Researcher: The target is an MbtH protein from Streptomycetaceae: MTVEDTRWSVVINDEEQYSIWAAGRDVPVGWRIVRVDGVDVEGSREDCLAHIERVWTDMRPKSLRDRLARRAEAEARQSAARPSAS

The starting design is a nanobody: QVQLVESGGGSVQAGGSLRLSCAASGSSISYYNFGWYRQAPGKQRELVAAISFGGNTNYADFVKGRFTISRDNAKNTVYLQMNSLKPEDTAVYYCKATAVILYSSDGEYDYWGQGTQVTVSS

The two are predicted to dock like this:
């Protein structure tokens, strides 16, 4: 089978990381097919990779982003508490 | 599937430069995204710079143009050029690779190096 004959799907995990997966096989545990307007994102290998390059702009894992956001909120509350005591 | 080894760390005076390397083996890096992370004592690991398989780059705000991430797919290596180093940059620096193509349902897709120490004296 040549690369041109293979359909690929764009898949995403719970950390909002993207990959491609050959269509026609069960998607790996922890991954799900990306859909745009209810339609699976699939096509040639090149089209799927181009989709990822366009949409994946923050490559930090979601768990890290969430930890940084909680830390920033905590620091903001500490700073507001000190100045607002006036 | 891919193994990462960082090198290029060490001690340097403030204002100095270091170039970190992340050498990959076991797979071509052509369809991997890479990130450099750092962890200072008492802090959470944080992203420093990232480069996509297509060459797009992201930098943390604290970098302020001082660091440059690059990749050389022919040498299977990702670099972090660090200039104008400050004592605040002292940390262990880690390379992370994330696969963009999955071939196996039970394969790993995130890979970390063991880290390289960077120490910046005032």
């Amino acid at each position: 089978m040549t690369v041109e004959d293979t359909r690929w799907s764009v898949v995403i995990n719970d950390e909002e990381q993207y990959s491609i997966w050959a269509a026609g096989r069960d998607v790996p545990v922890g991954w799900r097919i990306v859909r745009v307007d209810g339609v699976d994102v699939e096509g040639s290998r090149e089209d799927c990779l181009a989709h990822i390059e366009r949409v994946w702009t923050d490559m930090r894992p979601k768990s890290l982003r969430d930890r940084l956001a909680r830390r920033a909120e905590a620091e903001a509350r500490q700073s507001a508490a000190r100045p607002s005591a006036s | 599937q891919v193994q990462l080894v960082e090198s290029g760390g060490g001690s340097v005076q403030a204002g100095g430069s270091l170039r970190l390397s992340c050498a990959a083996s076991g797979s071509s890096i052509s369809y991997y995204n890479f990130g450099w992370y750092r962890q200072a004592p008492g802090k959470q690991r944080e992203l420093v710079a990232a480069i996509s398989f297509g060459g797009n780059t992201n930098y943390a705000d604290f970098v302020k143009g001082r660091f440059t991430i690059s990749r050389d797919n022919a040498k299977n290596t990702v670099y972090l050029q660090m200039n104008s180093l400050k004592p605040e940059d002292t940390a262990v620096y880690y390379c992370k690779a994330t696969a963009v193509i999955l071939y196996s349902s039970d394969g790993e897709y995130d890979y970390w190096g063991q880290g390289t120490q960077v120490t910046v004296s005032s």

How does it sit on the target?

Modeller: The prediction finds no convincing placement for it. Every structure and outcome here is computed, with no binding measurement behind it. Residues are numbered sequentially along each chain, not by an antibody scheme, and all changes are in the binder.

Researcher: Take G to I at position 54, N to W at 56, K to R at 96 and D to E at 110. Where does that variant stand against the start?

Modeller: Behind it, as predicted. CDR2 gains bulky hydrophobic groups, while the CDR3 changes preserve charge. Neither design docks reliably, so contacts cannot explain the drop.

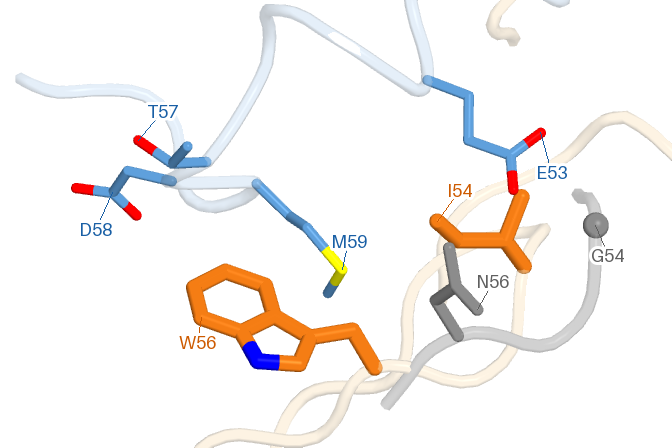
N to W at 56 and G to I at 54, with old side chains gray, new ones orange, and target E53, T57, D58 and M59 blue. Only one of the repeated predictions is pictured each time, with dashes for its possible hydrogen bonds; only those that persist from model to model count as bonds in the text.

Researcher: Does I to G at position 101, with Y to L at 109, outperform the start?

Modeller: No, predicted performance is on par. Both changes trim CDR3 side chains, and the placement remains too uncertain to interpret. The start stays.

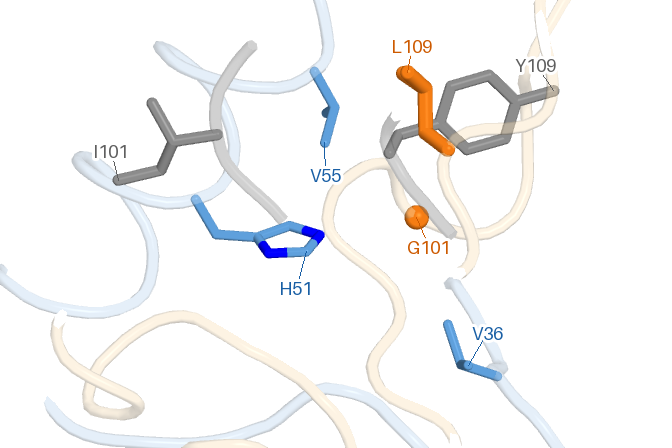
I to G at 101 and Y to L at 109, with the old binder laid onto the new pose near target V36, H51 and V55.

Researcher: Does F to H at position 53 gain or lose affinity?

Modeller: It is predicted to lose affinity. This CDR2 ring becomes smaller and more polar, but with no dependable pose, no contact accounts for the loss.

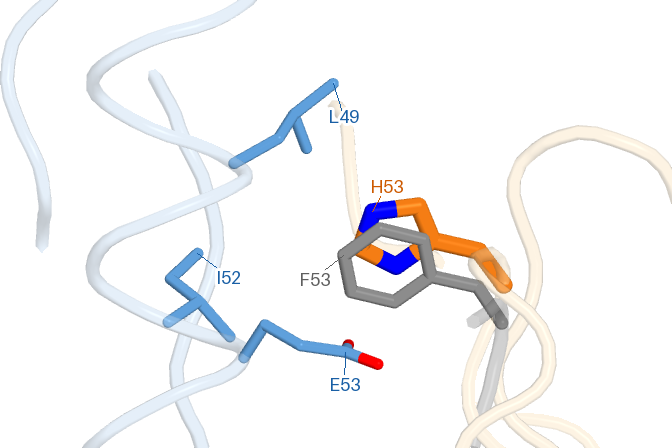
F to H at 53, with target L49, I52 and E53.

Researcher: Where does L to W at position 102 stand?

Modeller: Behind the start in the prediction. A large aromatic ring in CDR3 leaves the binding mode unresolved, and the reason for the decline is unclear.

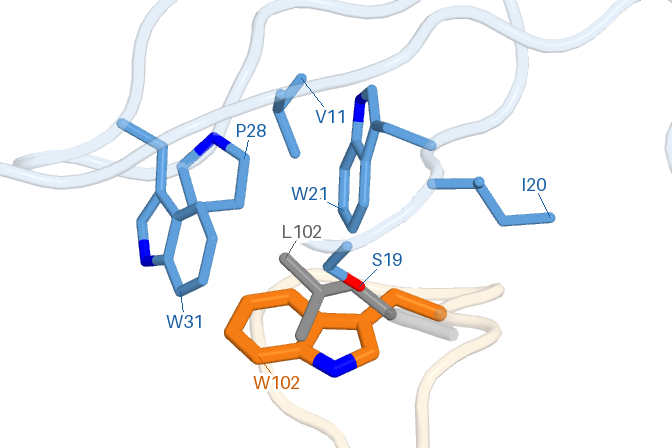
L to W at 102, with target I20, W21, P28 and W31.

Researcher: Is it fair to say that A to M at position 50 outperforms the start?

Modeller: Yes, by a large predicted margin. The nanobody now takes a defined position, with M50 in CDR2 lying against target M59 and R60. Methionine's long, flexible side chain probably reaches a nonpolar surface that alanine covers poorly, including the hydrocarbon stem of that arginine. This becomes the best design so far.

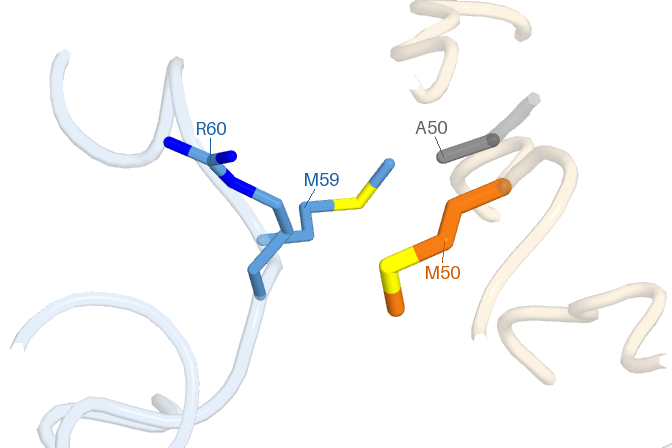
A to M at 50, with target M59 and R60.

Researcher: On that design, does N to M at position 33, with G to H at 55, gain or lose affinity?

Modeller: It gains predicted affinity, and both changes carry forward. In CDR1, N33 only grazes target W56, whereas M33 rests against target W56 and M59, a hydrophobic pair suited to methionine. In CDR2, a faint contact from G55 to target E53 becomes a hydrogen bond from the H55 backbone. Binder N56 switches to a backbone bond with that glutamate and meets target M59. The credit cannot be divided between the changes.

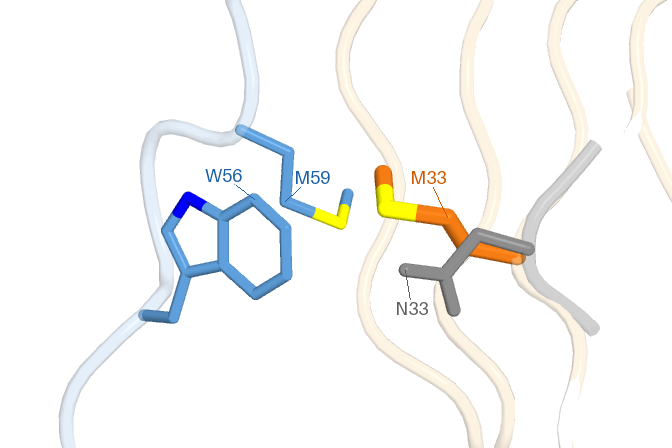
N to M at 33, with target W56 and M59.

Researcher: Where does H to G at position 55, with L to F at 102, stand against the best design so far?

Modeller: Behind, as modelled. Like leucine, F102 contacts target S19, W21 and W31 and pairs its backbone with target I20. G55 gives up the bond to target E53, and although binder G54 picks one up, binder N56 loses target M59. That points tentatively to the rearranged CDR2.

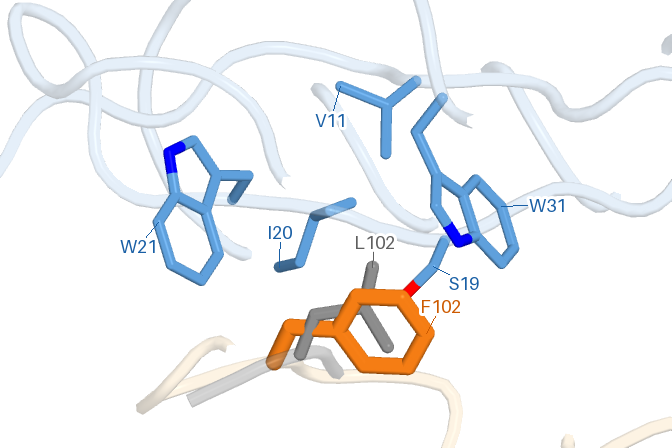
L to F at 102, with target S19, I20, W21 and W31.

Researcher: Does M to A at position 50, with H to G at 55, outperform the best design so far?

Modeller: No, it is predicted to fall far short. The defined pose disappears, along with M50's hold on target M59 and R60 and H55's bond to target E53. Losing methionine is the likelier cause, since adding it alone establishes the pose.

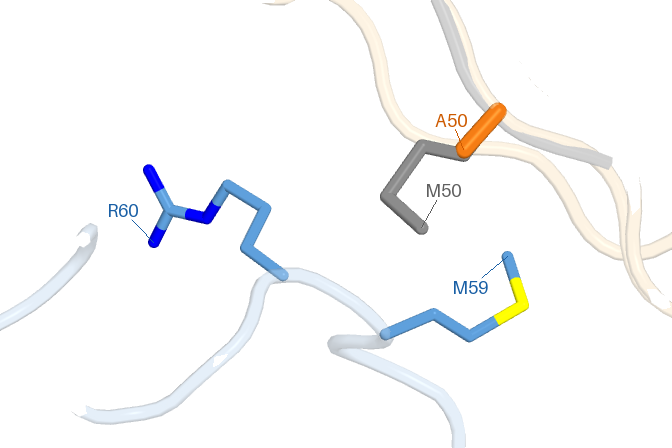
M to A at 50, with the variant laid onto the earlier design's pose beside target M59 and R60.

Researcher: Does N to H at position 58, with L to M at 102, gain or lose affinity?

Modeller: Neither, by prediction, so they are not kept. Binder N58 bonds to the backbone of target T57 and M59 and touches target D58; histidine trades these for packing and a hydrogen bond with target R60. M102 preserves leucine's contacts, suggesting that its site accepts another hydrophobic chain.

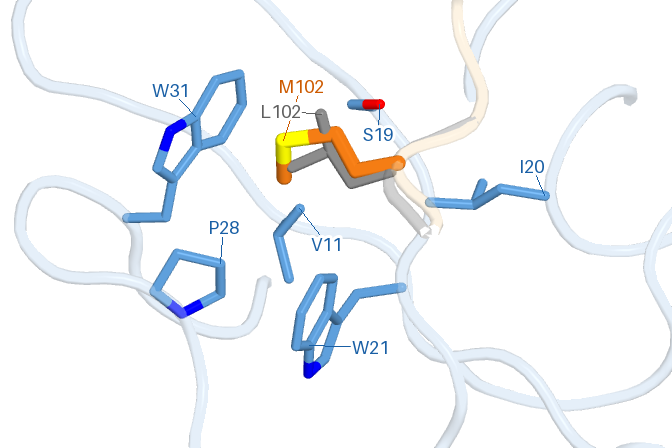
L to M at 102, with target S19, I20, W21 and W31.

Researcher: Where does S to D at position 104 stand?

Modeller: Level in predicted binding, and serine stays. This CDR3 residue skims target W21 either way. Aspartate also brushes target R25, but apparently too lightly for the opposite charges to help.

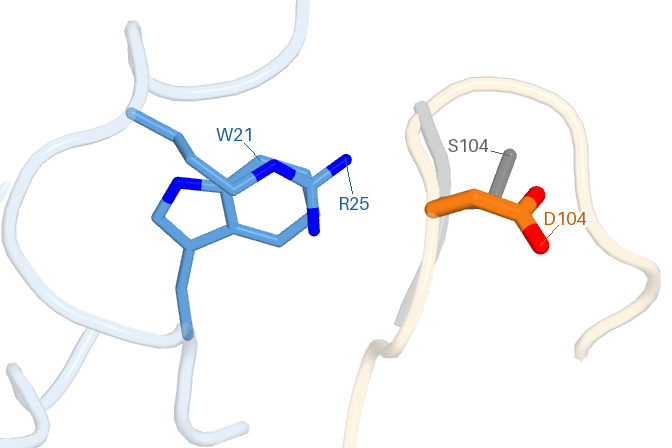
S to D at 104, with target W21 and R25.

Researcher: Does V to L at position 100 outperform the best design so far?

Modeller: No, it is computed to be on par, and valine stays. Both residues pair their backbone with target I20. The longer leucine reaches target L49, while binder F53 loses target I52, so the effects may cancel.

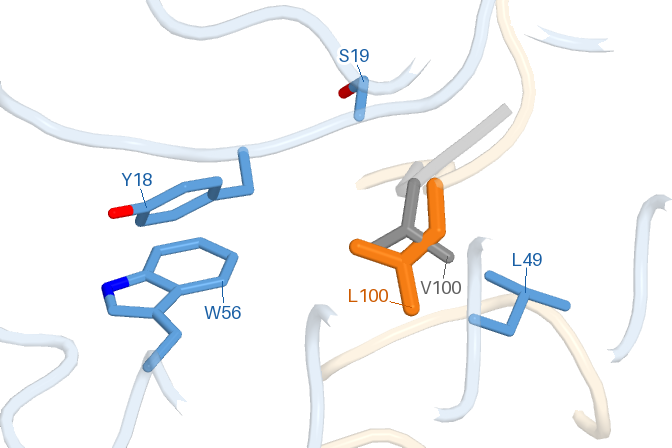
V to L at 100, with target Y18, S19, L49 and W56.

Researcher: Consider M to A at position 50, S to I at 52, F to W at 53 and I to V at 101. Is affinity gained or lost?

Modeller: A large loss is predicted, with no reliable pose left. Besides removing the M50 anchor, this deletes the S52 hydroxyl, a likely partner for target E53. It also enlarges the ring lying against target L49, I52 and E53, and shortens the chain touching target W8 and I20. Any of these could contribute.

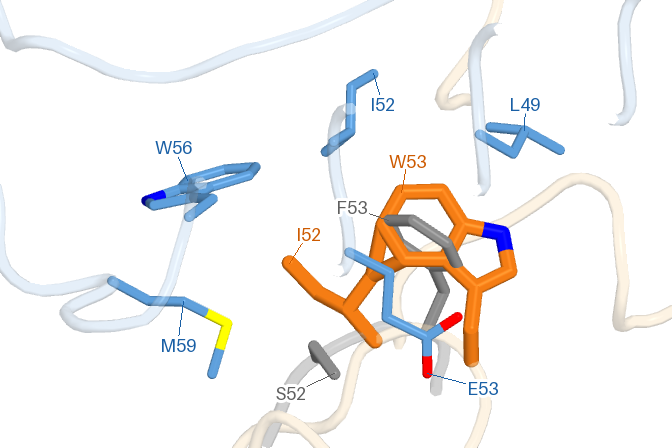
F to W at 53 and S to I at 52, with target L49, I52, E53 and M59.

Researcher: Where does L to F at position 102, with Y to K at 103, stand?

Modeller: Level in the prediction, so neither is adopted. F102 again keeps leucine's contacts. K103 loses tyrosine's packing against target W8 but retains the backbone bond to target R25, which needs no particular side chain. Binder I101 gains target R45 and L49, perhaps compensating.

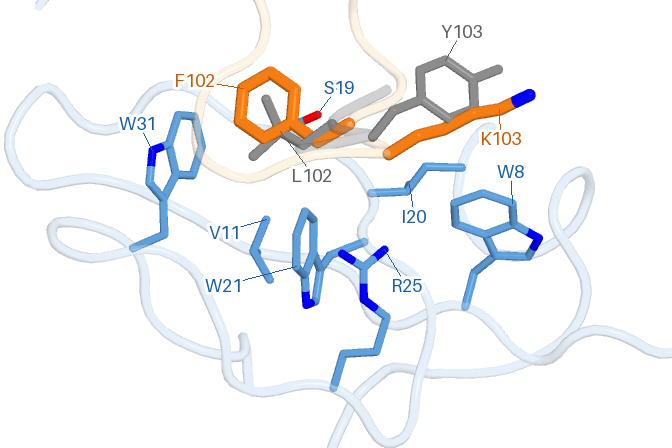
L to F at 102 and Y to K at 103, with target W8, W21, R25 and W31.

Researcher: Does M to W at position 33, with N to S at 56, outperform the best design so far?

Modeller: No, its predicted binding is far weaker. W33 keeps target W56 but exchanges target M59 for Q17. Binder N56 bonds to target E53 and lies against target T57 and M59, whereas serine hardly engages. Binder M50 also loses target R60, and H55 its bond to target E53. New backbone bonds from binder G54 and A99 apparently cannot offset this disruption.

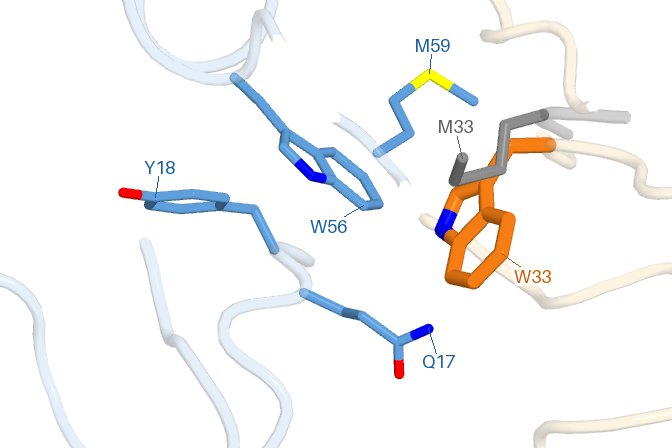
M to W at 33, with target Q17, Y18, W56 and M59.

Researcher: Take F to H at position 53, A to D at 99, V to L at 100 and S to N at 104. Does affinity rise or fall?

Modeller: It is predicted to rise, and all four carry forward. H53 keeps phenylalanine's contacts with target L49 and E53, drops target I52, and uses its polar ring to bond to the backbone of target L49. L100 also reaches that leucine, and binder L102 shifts from target S19 to P28. D99 and N104, like their predecessors, only skim target S19 and W21 respectively.

The new bond may help, but no change is isolated here. Alone, L100 is neutral and H53 sets back the starting design, so context seems to matter.

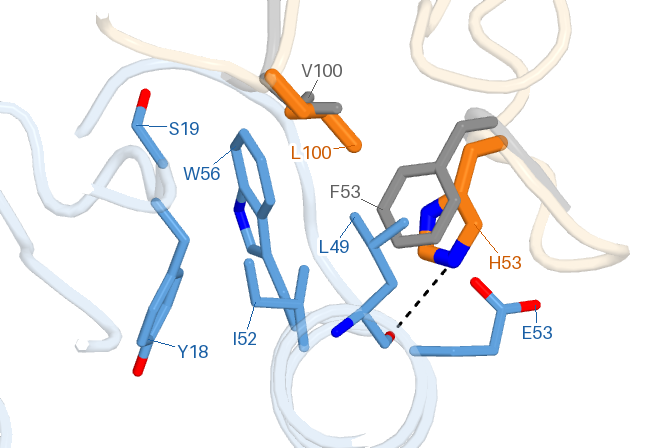
V to L at 100 and F to H at 53, with target S19, L49, I52 and E53.

Researcher: Where does M to A at position 50, with L to N at 102, stand against that design?

Modeller: Far behind, as computed. A50 still touches target M59 but misses R60, and framework residue L47 loses target L64. Polar N102 makes no lasting contact, giving up target W21, P28 and W31 and the backbone bond to target I20. A few contacts form elsewhere, but weakening both hydrophobic anchors probably outweighs them.

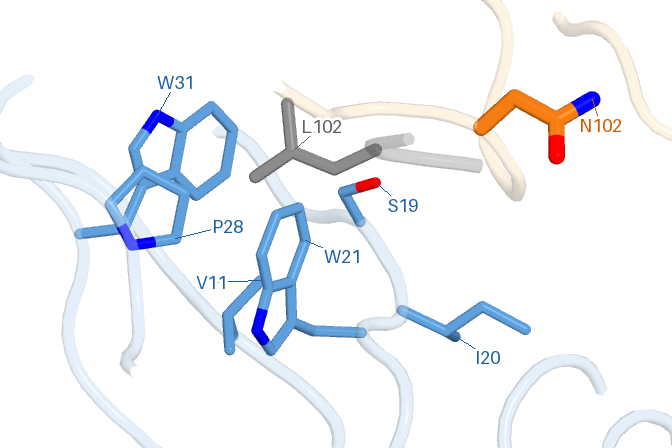
L to N at 102, with target I20, W21, P28 and W31.

Researcher: Does N to S at position 56, with I to L at 101, outperform the best design so far?

Modeller: No, it is predicted to do far worse. The shorter S56 still bonds to target E53, but no longer reaches that residue's backbone or target T57. L101, branched differently from isoleucine, keeps target I20 and R45 but loses W8. Precise length and shape may matter at either site.

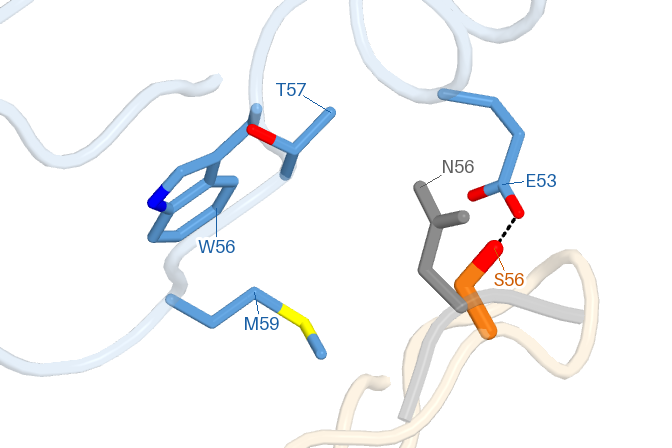
N to S at 56, with target E53, W56, T57 and M59.

Researcher: With M to A at position 50, H to F at 53, D to T at 99 and N to S at 104, is affinity gained or lost?

Modeller: Predicted affinity drops sharply, and the placement becomes uncertain. Alanine lacks methionine's reach to target R60, and phenylalanine cannot make histidine's bond to target L49, while positions 99 and 104 have little contact to lose. F53 and S104 both occur in well-placed designs, so suspicion falls mainly on A50.

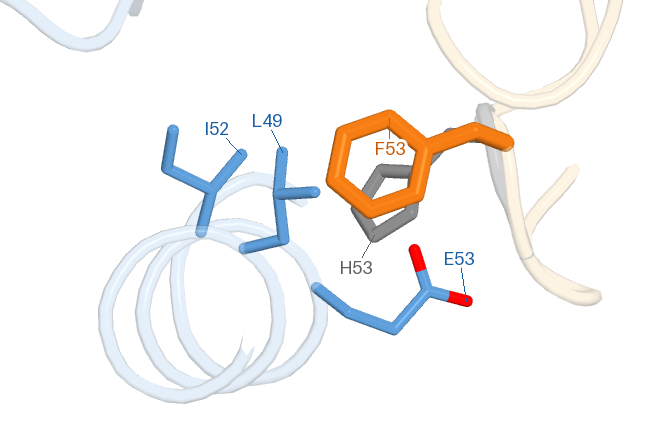
H to F at 53, with the variant laid onto the earlier design's pose beside target L49, I52 and E53.

Researcher: Which design is best overall?

Modeller: The one carrying M33, M50, H53, H55, D99, L100 and N104. It is predicted to bind far better than the start, with a confidently modelled interface.

Its sequence is: QVQLVESGGGSVQAGGSLRLSCAASGSSISYYMFGWYRQAPGKQRELVAMISHGHNTNYADFVKGRFTISRDNAKNTVYLQMNSLKPEDTAVYYCKATDLILYNSDGEYDYWGQGTQVTVSS

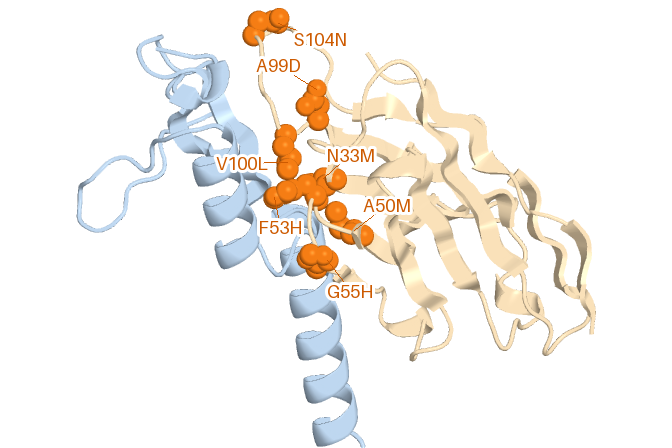
The final complex, with the target pale blue, the binder pale orange and side chains that differ from the start as orange spheres.

Researcher: What does this target want from a binder?

Modeller: The predictions favor hydrophobic anchors with hydrogen bonds between them. Around target W56, M59 and R60, they favor flexible nonpolar chains: M50, the best-supported single change, and M33. Binder L47 extends this patch to target L64.

Along the target surface from L49 to M59, they favor polar CDR2 residues. Binder S52, N56 and the H55 backbone bond to target E53, while H53 and N58 bond to the target's backbone. Binder Y31 covers target R45 and L49.

In CDR3, L100 and L102 pair their backbones with target I20, and I101 fits against target W8, I20 and R45. Position 102 suits a hydrophobic group facing target W21 and W31, with methionine and phenylalanine apparently tolerated. Binder S105 adds contact with target P28, while positions 99 and 104 are peripheral.

The predictions argue against alanine at 50, present in every variant that loses the pose. They also caution against tryptophan at 33, glycine at 55, serine at 56, leucine at 101 and asparagine at 102, though those warnings all come from combined changes.